Minibinder design against a fungal SUI1 domain

The starting design was an 88-residue helical minibinder that laid its second helix across a SUI1 domain-containing protein from Leotiomyceta. All effects on binding were inferred from modelled interfaces, so both structures and outcomes are computed rather than measured.

Target sequence: MSIENLKTYDPFAEADEDTGETKQTQNYIHIRIQQRNGRKTLTTVQGLPKKFDQKKILKVIKKKFACNGTIVTDSEMGEVIQLQGDQRKDVQEFLENKKEGLGLDGKTIKIHGF

Starting binder: GKKKKLIKEEKKRFFKKFKKEHEKFVDEIEKNKIKELQEDVGLFYFYLQLLADDDDDDDDYSDEELLRILQRLYRRLQRRIRRRRRQQ

A model of the two together, with the target as the first chain:
Amino acid sequence: MSIENLKTYDPFAEADEDTGETKQTQNYIHIRIQQRNGRKTLTTVQGLPKKFDQKKILKVIKKKFACNGTIVTDSEMGEVIQLQGDQRKDVQEFLENKKEGLGLDGKTIKIHGF
Amino acid sequence: GKKKKLIKEEKKRFFKKFKKEHEKFVDEIEKNKIKELQEDVGLFYFYLQLLADDDDDDDDYSDEELLRILQRLYRRLQRRIRRRRRQQ
Repeated sequence: MSIENLKTYDPFAEADEDTGETKQTQNYIHIRIQQRNGRKTLTTVQGLPKKFDQKKILKVIKKKFACNGTIVTDSEMGEVIQLQGDQRKDVQEFLENKKEGLGLDGKTIKIHGF
Repeated sequence: GKKKKLIKEEKKRFFKKFKKEHEKFVDEIEKNKIKELQEDVGLFYFYLQLLADDDDDDDDYSDEELLRILQRLYRRLQRRIRRRRRQQ
């Protein structure tokens, strides 16, 4: 089996080495709740590290939480994941979980609302 | 046809292998306290979940491409963990 054009999308292209991290360069991940017209609640997630393709992240989240979702583009915030329902706790656990999740530092995650 | 069935069987075998290797990576990072590799292990888990998905979404990655990415992540993680253990 030949492998071609793998370099078209390579998650290792930018962050291959052990660079020093500072809290000044770390953007926060924001998890918010919004209520649409009517009765239904939305959860939004913004600021995920760029190494995680937003479309693929959404695909995994939709299956794991059994919820609907989409990606919207905001002029200031970029791509924002929208999930149906109040998924704040489930998203936080998925992002932080070191065994069955992305293993992100909880200090970089901000949960808004309630 | 027959070729698609062979790829599906190969996918199933590699998924089981990489799932076990992921568990080993999690344990090694925790045991040796290599926190800087935690996001890489999370990325490995992420692509493993994409491989487990059986839906017909073929926008970006085929199963063959996902297996190649996982193999590269696997080798990279093994090398970086070994290097970090030597530095400790």

The binder's Phe46 sat among the target's Phe52, Lys56, Ile57, Val60 and Leu102, with the binder's Leu43 and Leu50 on either side. Binder Tyr45 hydrogen-bonded to the backbone of target Glu100. At the edges, binder Glu39 formed a salt bridge with target Lys51, and binder Asp53 paired with target Lys59 and Lys63. Each variant carried one replacement in the binder and was compared with the parent sequence, the best design at that point.

E30D, in the first helix, performed about as well as the starting design in silico and was not kept. Glu30 had only grazed target Lys99, and the shorter aspartate made no lasting contact, so there was probably little to lose.

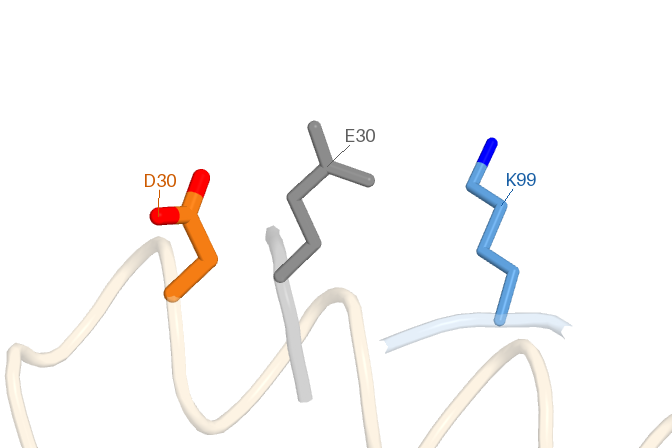
E30D near target Lys99, with the old side chain in gray, the new one in orange and target residues in blue. Dashes in these pictures mark polar contacts in a single prediction; a bond that most other predictions lack is treated as absent in the text.

R76Y, in the third helix, outperformed the starting design in silico and became the parent sequence. Arg76 had brushed the target's Phe12 and Ala15, whereas tyrosine rested against Phe12, plausibly because two aromatic rings make good packing partners. The binder also shifted, and its Asp27 gained a salt bridge with target Lys99, so the benefit may not have been purely local.

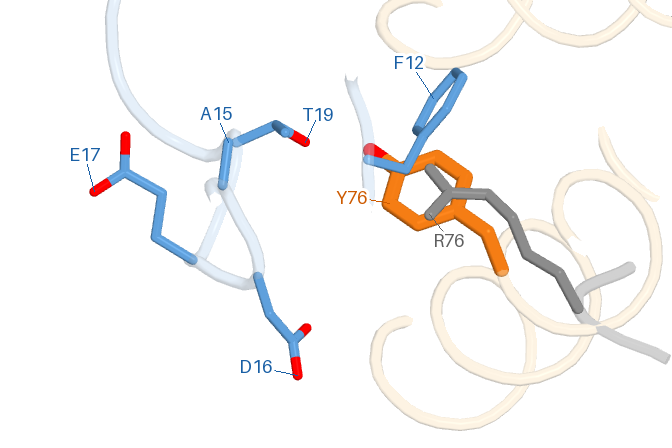
R76Y with target Phe12, Ala15 and nearby residues.

With Y45H, in the second helix, the design underperformed the parent sequence by a wide margin in silico. Tyr45 had lain against the target's Glu100 and Gly101. Histidine lost Gly101 and moved its hydrogen bond from the backbone of target Glu100 to that of Lys99, as the binder repositioned. The smaller, more polar ring may have covered this loop less well.

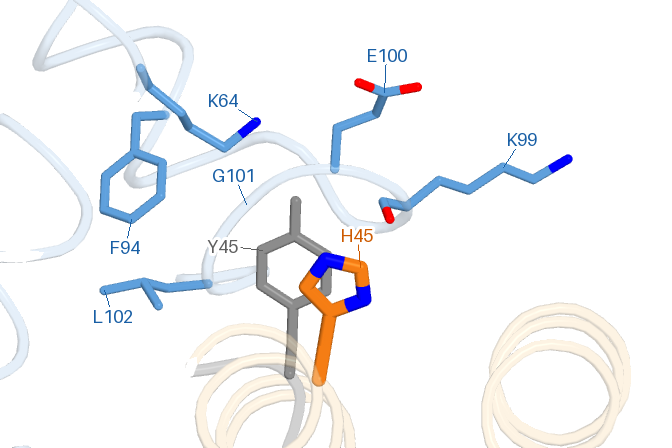
Y45H beside the target loop from Lys99 to Leu102.

The loop replacement D55Q left performance essentially unchanged in silico. Neutral glutamine gave up the salt bridge from Asp55 to target Lys59, but the binder's Asp59 picked up bridges to target Lys56 and Lys59. This acidic loop seemed able to substitute one carboxylate for another.

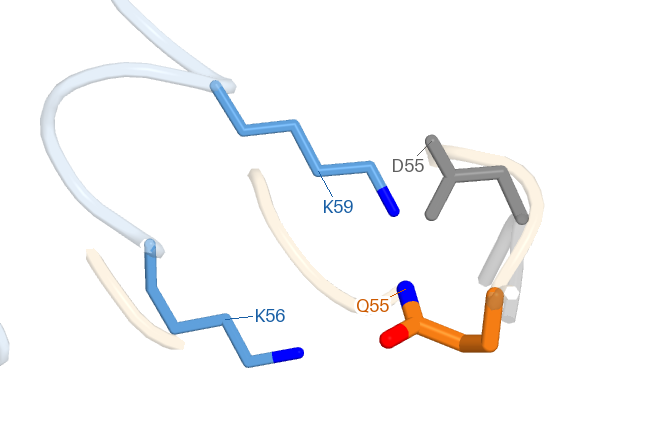
D55Q with target Lys56 and Lys59.

L50M, in the second helix, underperformed badly in silico. Leu50 had touched the target's Lys56 and Val60, while methionine kept only Lys56. In the altered pose, binder Phe46 also came away from Val60. An unbranched, flexible chain apparently could not reproduce leucine's fit.

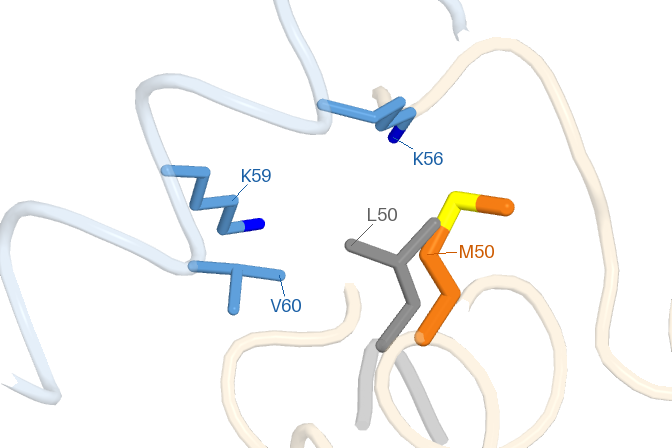
L50M with target Lys56, Lys59 and Val60.

E39Y, earlier in the same helix, also heavily underperformed the parent sequence in silico. Glu39 had lain against the target's Pro49 and Phe52 and paired with its Lys51. Tyrosine retained Pro49 and reached target Leu104, but lost Phe52 and the salt bridge. Its bulk, the missing charge or both could have been responsible.

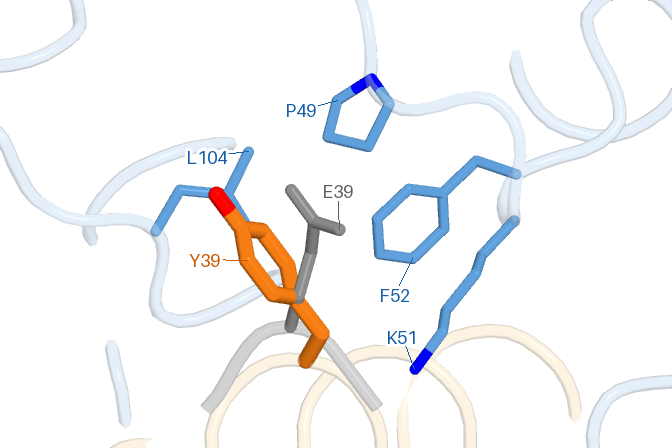
E39Y with target Pro49, Lys51, Phe52 and Leu104.

The third-helix variant R72Q underperformed in silico. Neither arginine nor glutamine held a persistent contact with the target, so local contacts do not explain the result. The binder did move, breaking the salt bridge between its Asp27 and target Lys99.

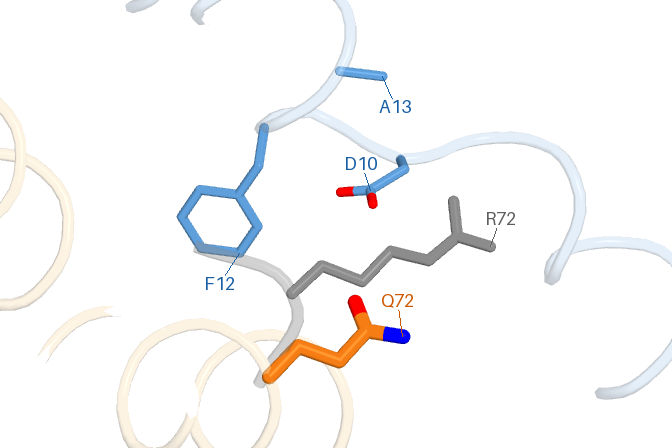
R72Q with target Asp10, Phe12 and Ala13.

F46Y, at the center of the interface, underperformed the parent sequence in silico. Tyrosine preserved the contacts of Phe46 with the target's Phe52, Lys56 and Ile57 and added a hydrogen bond to the backbone of the target's own Asp53. However, both it and binder Leu50 lost target Val60. Accommodating the hydroxyl may have cost more in nonpolar packing than the new bond returned.

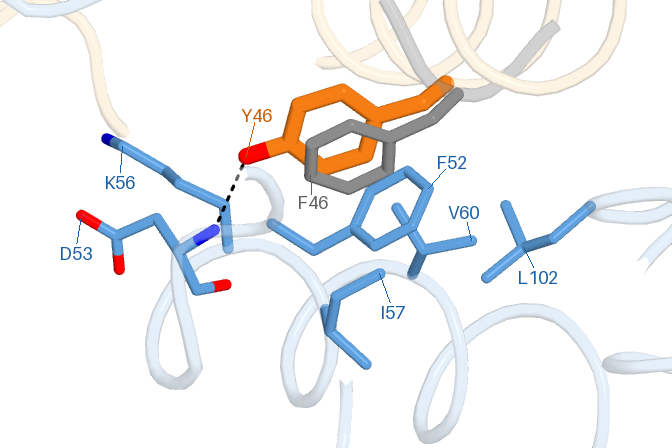
F46Y among target Phe52, Asp53, Lys56, Ile57, Val60 and Leu102.

Shortening the side chain with L50V gave a variant that underperformed in silico, though less severely than L50M. Valine likewise kept target Lys56 and lost Val60, and binder Phe46 again parted from Val60. Valine was probably too short to span the site, and it is also less favorable in a helix than leucine.

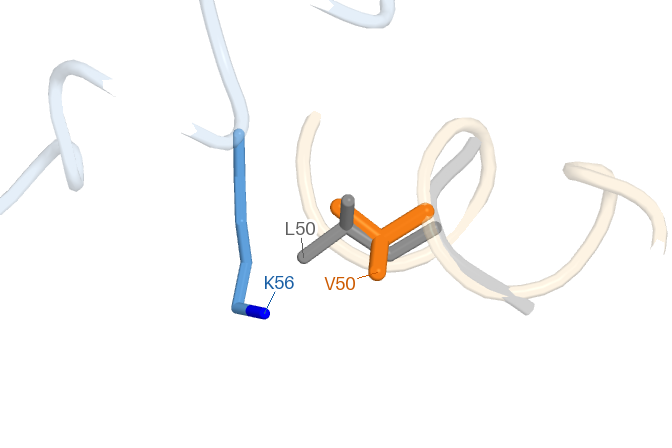
L50V beside target Lys56, with the old binder superimposed on the new pose.

The Y45R variant underperformed the parent sequence sharply in silico. Like histidine, arginine hydrogen-bonded to the backbone of target Lys99 in place of Glu100 and lost Gly101. It lay against Glu100 without forming a salt bridge. A positive charge may be poorly suited to a patch bordered by target lysines.

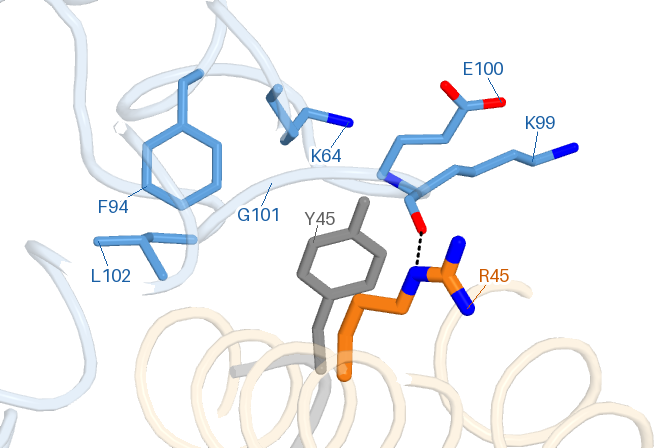
Y45R with target Lys64, Phe94 and the loop from Lys99 to Leu102.

L43I, in the second helix, underperformed by a large margin in silico. Leu43 had contacted the target's Phe12, Lys51 and Phe52, and isoleucine lost Phe12. Its binder neighbors were affected too: Glu39 lost its bridge to target Lys51, and Phe46 lost target Phe52. Branching closer to the backbone may have disturbed the packing around them.

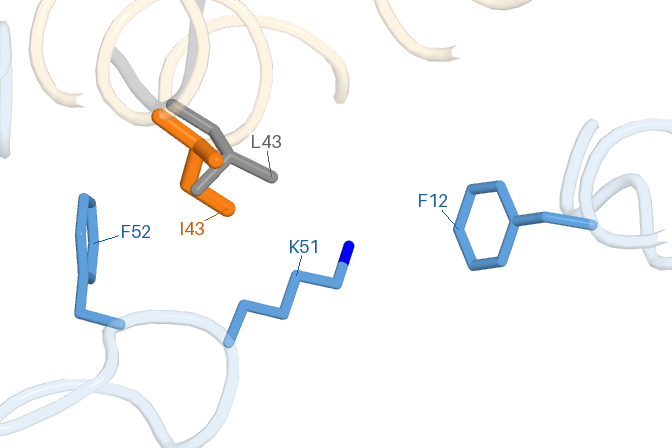
L43I with target Phe12, Lys51 and Phe52.

F46I outperformed the parent sequence in silico and was carried forward alongside R76Y. Isoleucine gave up the ring's contacts with the target's Phe52 and Lys56, kept Ile57 and Val60, and reached Leu102. As the binder resettled, its Tyr47 met target Lys56 and its Leu50 met target Lys59. A compact aliphatic side chain seemingly fitted the aliphatic part of the site better and let the helix sit more snugly.

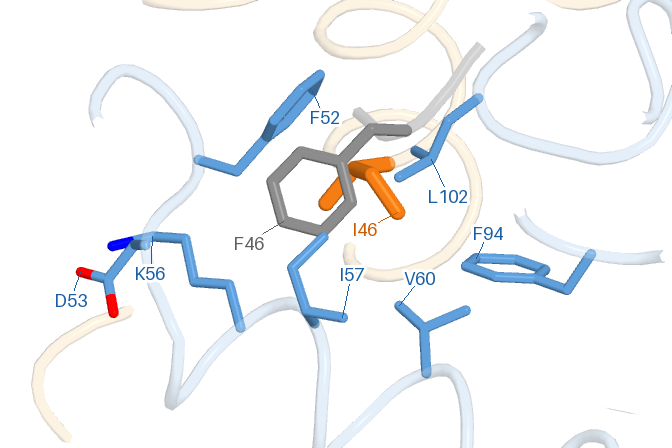
F46I with target Phe52, Ile57, Val60, Leu102 and neighboring residues.

Against this new parent sequence, V26M in the first helix underperformed in silico. Valine and methionine both lay against the target's Lys98 and Lys99. The pose changed, but the contacts offer no clear reason for the decline.

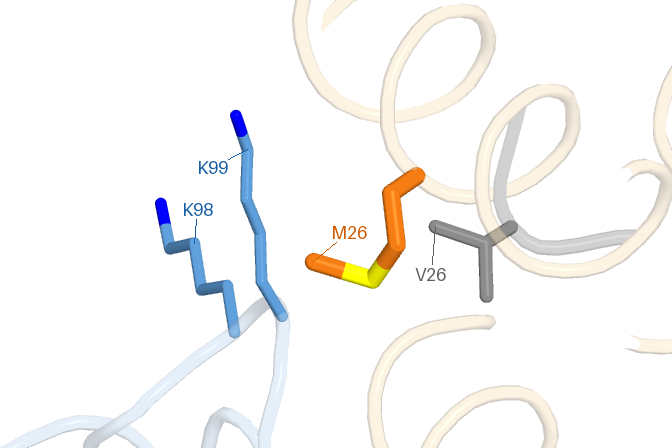
V26M with target Lys98 and Lys99.

Y45L roughly matched the parent sequence in silico and was not adopted. Leucine could not make tyrosine's hydrogen bond, yet it still covered the target's Glu100 and Gly101, while binder Lys19 gained a salt bridge to Glu100. Since histidine and arginine had both lost Gly101, nonpolar coverage may matter more here than the hydrogen bond, although those variants were made from an earlier parent.

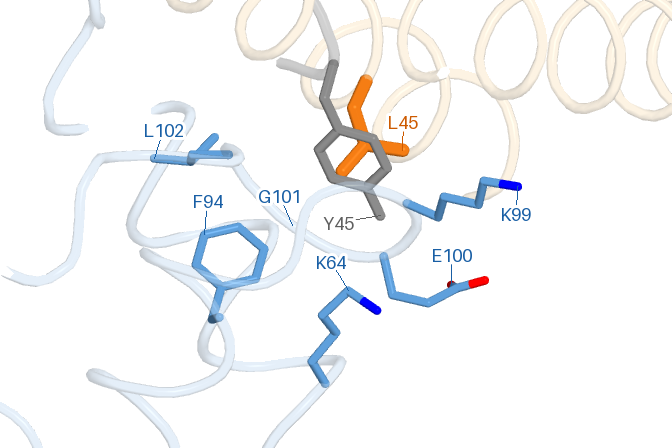
Y45L with target Glu100, Gly101 and surrounding residues.

Q38A, in the second helix, made no appreciable difference in silico. By this stage Gln38 only skimmed the target's Lys98, Leu102 and Gly103, and alanine still skimmed the latter two. The longer polar side chain appeared dispensable.

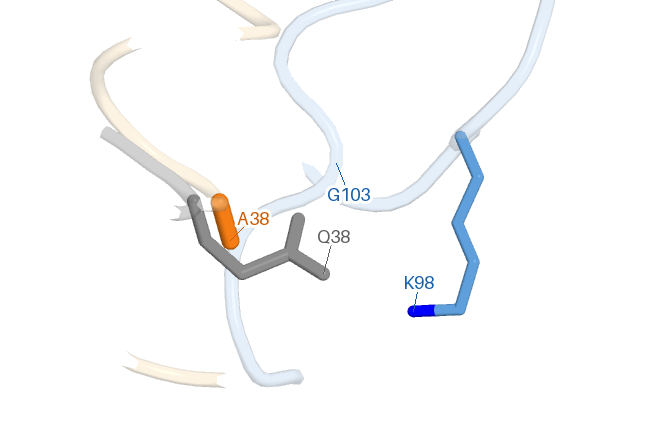
Q38A with target Lys98 and Gly103.

The binder loop variant D53F performed on a par with the parent sequence in silico. Aspartate's salt bridge to target Lys63 gave way to ring contacts with the target's Lys59, Val60 and Lys63. Lysines have long hydrocarbon stems as well as charged tips, so the added packing may have offset the lost ion pair.

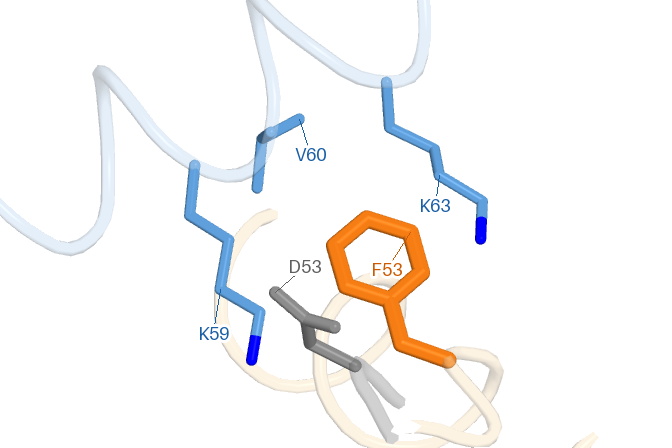
D53F with target Lys59, Val60 and Lys63.

E39I neither outperformed nor underperformed the parent sequence in silico. In this background Glu39 lay against the target's Pro49, Lys51 and Phe52 without a salt bridge, and isoleucine preserved all of that packing. The charge seemed unnecessary here, which suggests that shape contributed to the earlier result with tyrosine.

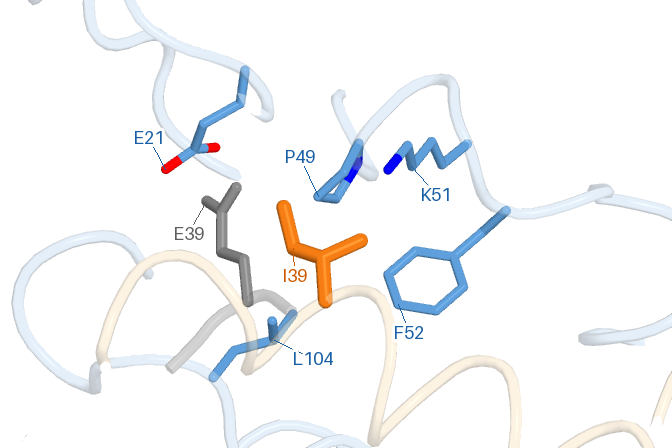
E39I with target Pro49, Lys51, Phe52 and nearby residues.

With L43E, performance stayed about level in silico. Glutamate kept leucine's contact with target Phe52 but lost Lys51, forming no salt bridge to it. This tolerance, after the large drop with isoleucine, is not well explained by the contacts. Glutamate does share leucine's lack of branching near the backbone, but the parent had also changed.

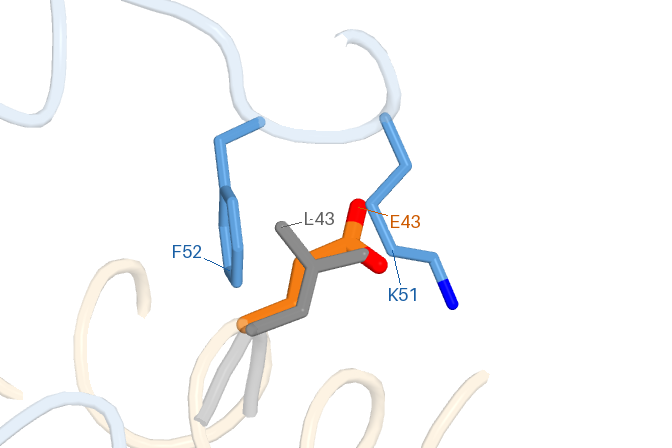
L43E with target Lys51 and Phe52.

The best design overall carried R76Y and F46I. It far outperformed the starting design in silico, and its interface was predicted with confidence.

Final binder: GKKKKLIKEEKKRFFKKFKKEHEKFVDEIEKNKIKELQEDVGLFYIYLQLLADDDDDDDDYSDEELLRILQRLYRYLQRRIRRRRRQQ

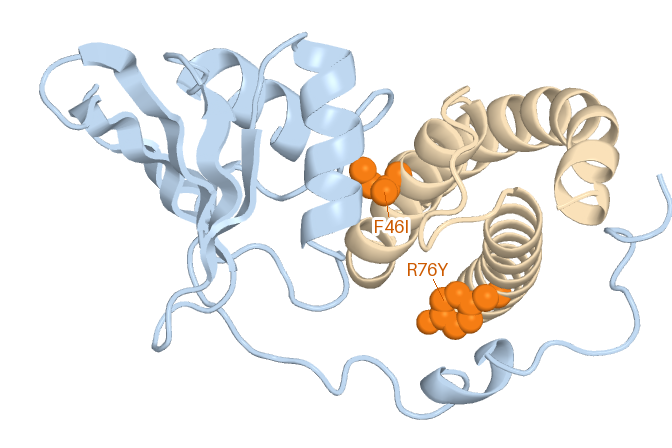
The final complex, with the target in pale blue, the binder in pale orange and the side chains that differ from the start as orange spheres.

For this target, the predictions favor a helix with closely fitted nonpolar side chains at its center. Binder position 46 did best as isoleucine, against the target's Ile57, Val60 and Leu102. Position 50 did best as leucine, spanning the target's Lys56, Lys59 and Val60. Position 45 accepted tyrosine or leucine over target Glu100 and Gly101, and valine was preferred at position 26, against target Lys98 and Lys99. Tyrosine at position 76 was also favored, although its contact with target Phe12 was not a steady feature of the final model.

Around that core, the modelled interface paired the binder's Asp40, Asp53 and Asp59 with the target's Lys51, Lys63 and Lys59, respectively, though individual salt bridges often appeared replaceable. Near target Phe52, the final background accepted glutamate or isoleucine at binder position 39 and leucine or glutamate at 43. The predictions argue against histidine or arginine at 45, tyrosine at 39 or 46, isoleucine at 43, methionine or valine at 50, methionine at 26 and glutamine at 72.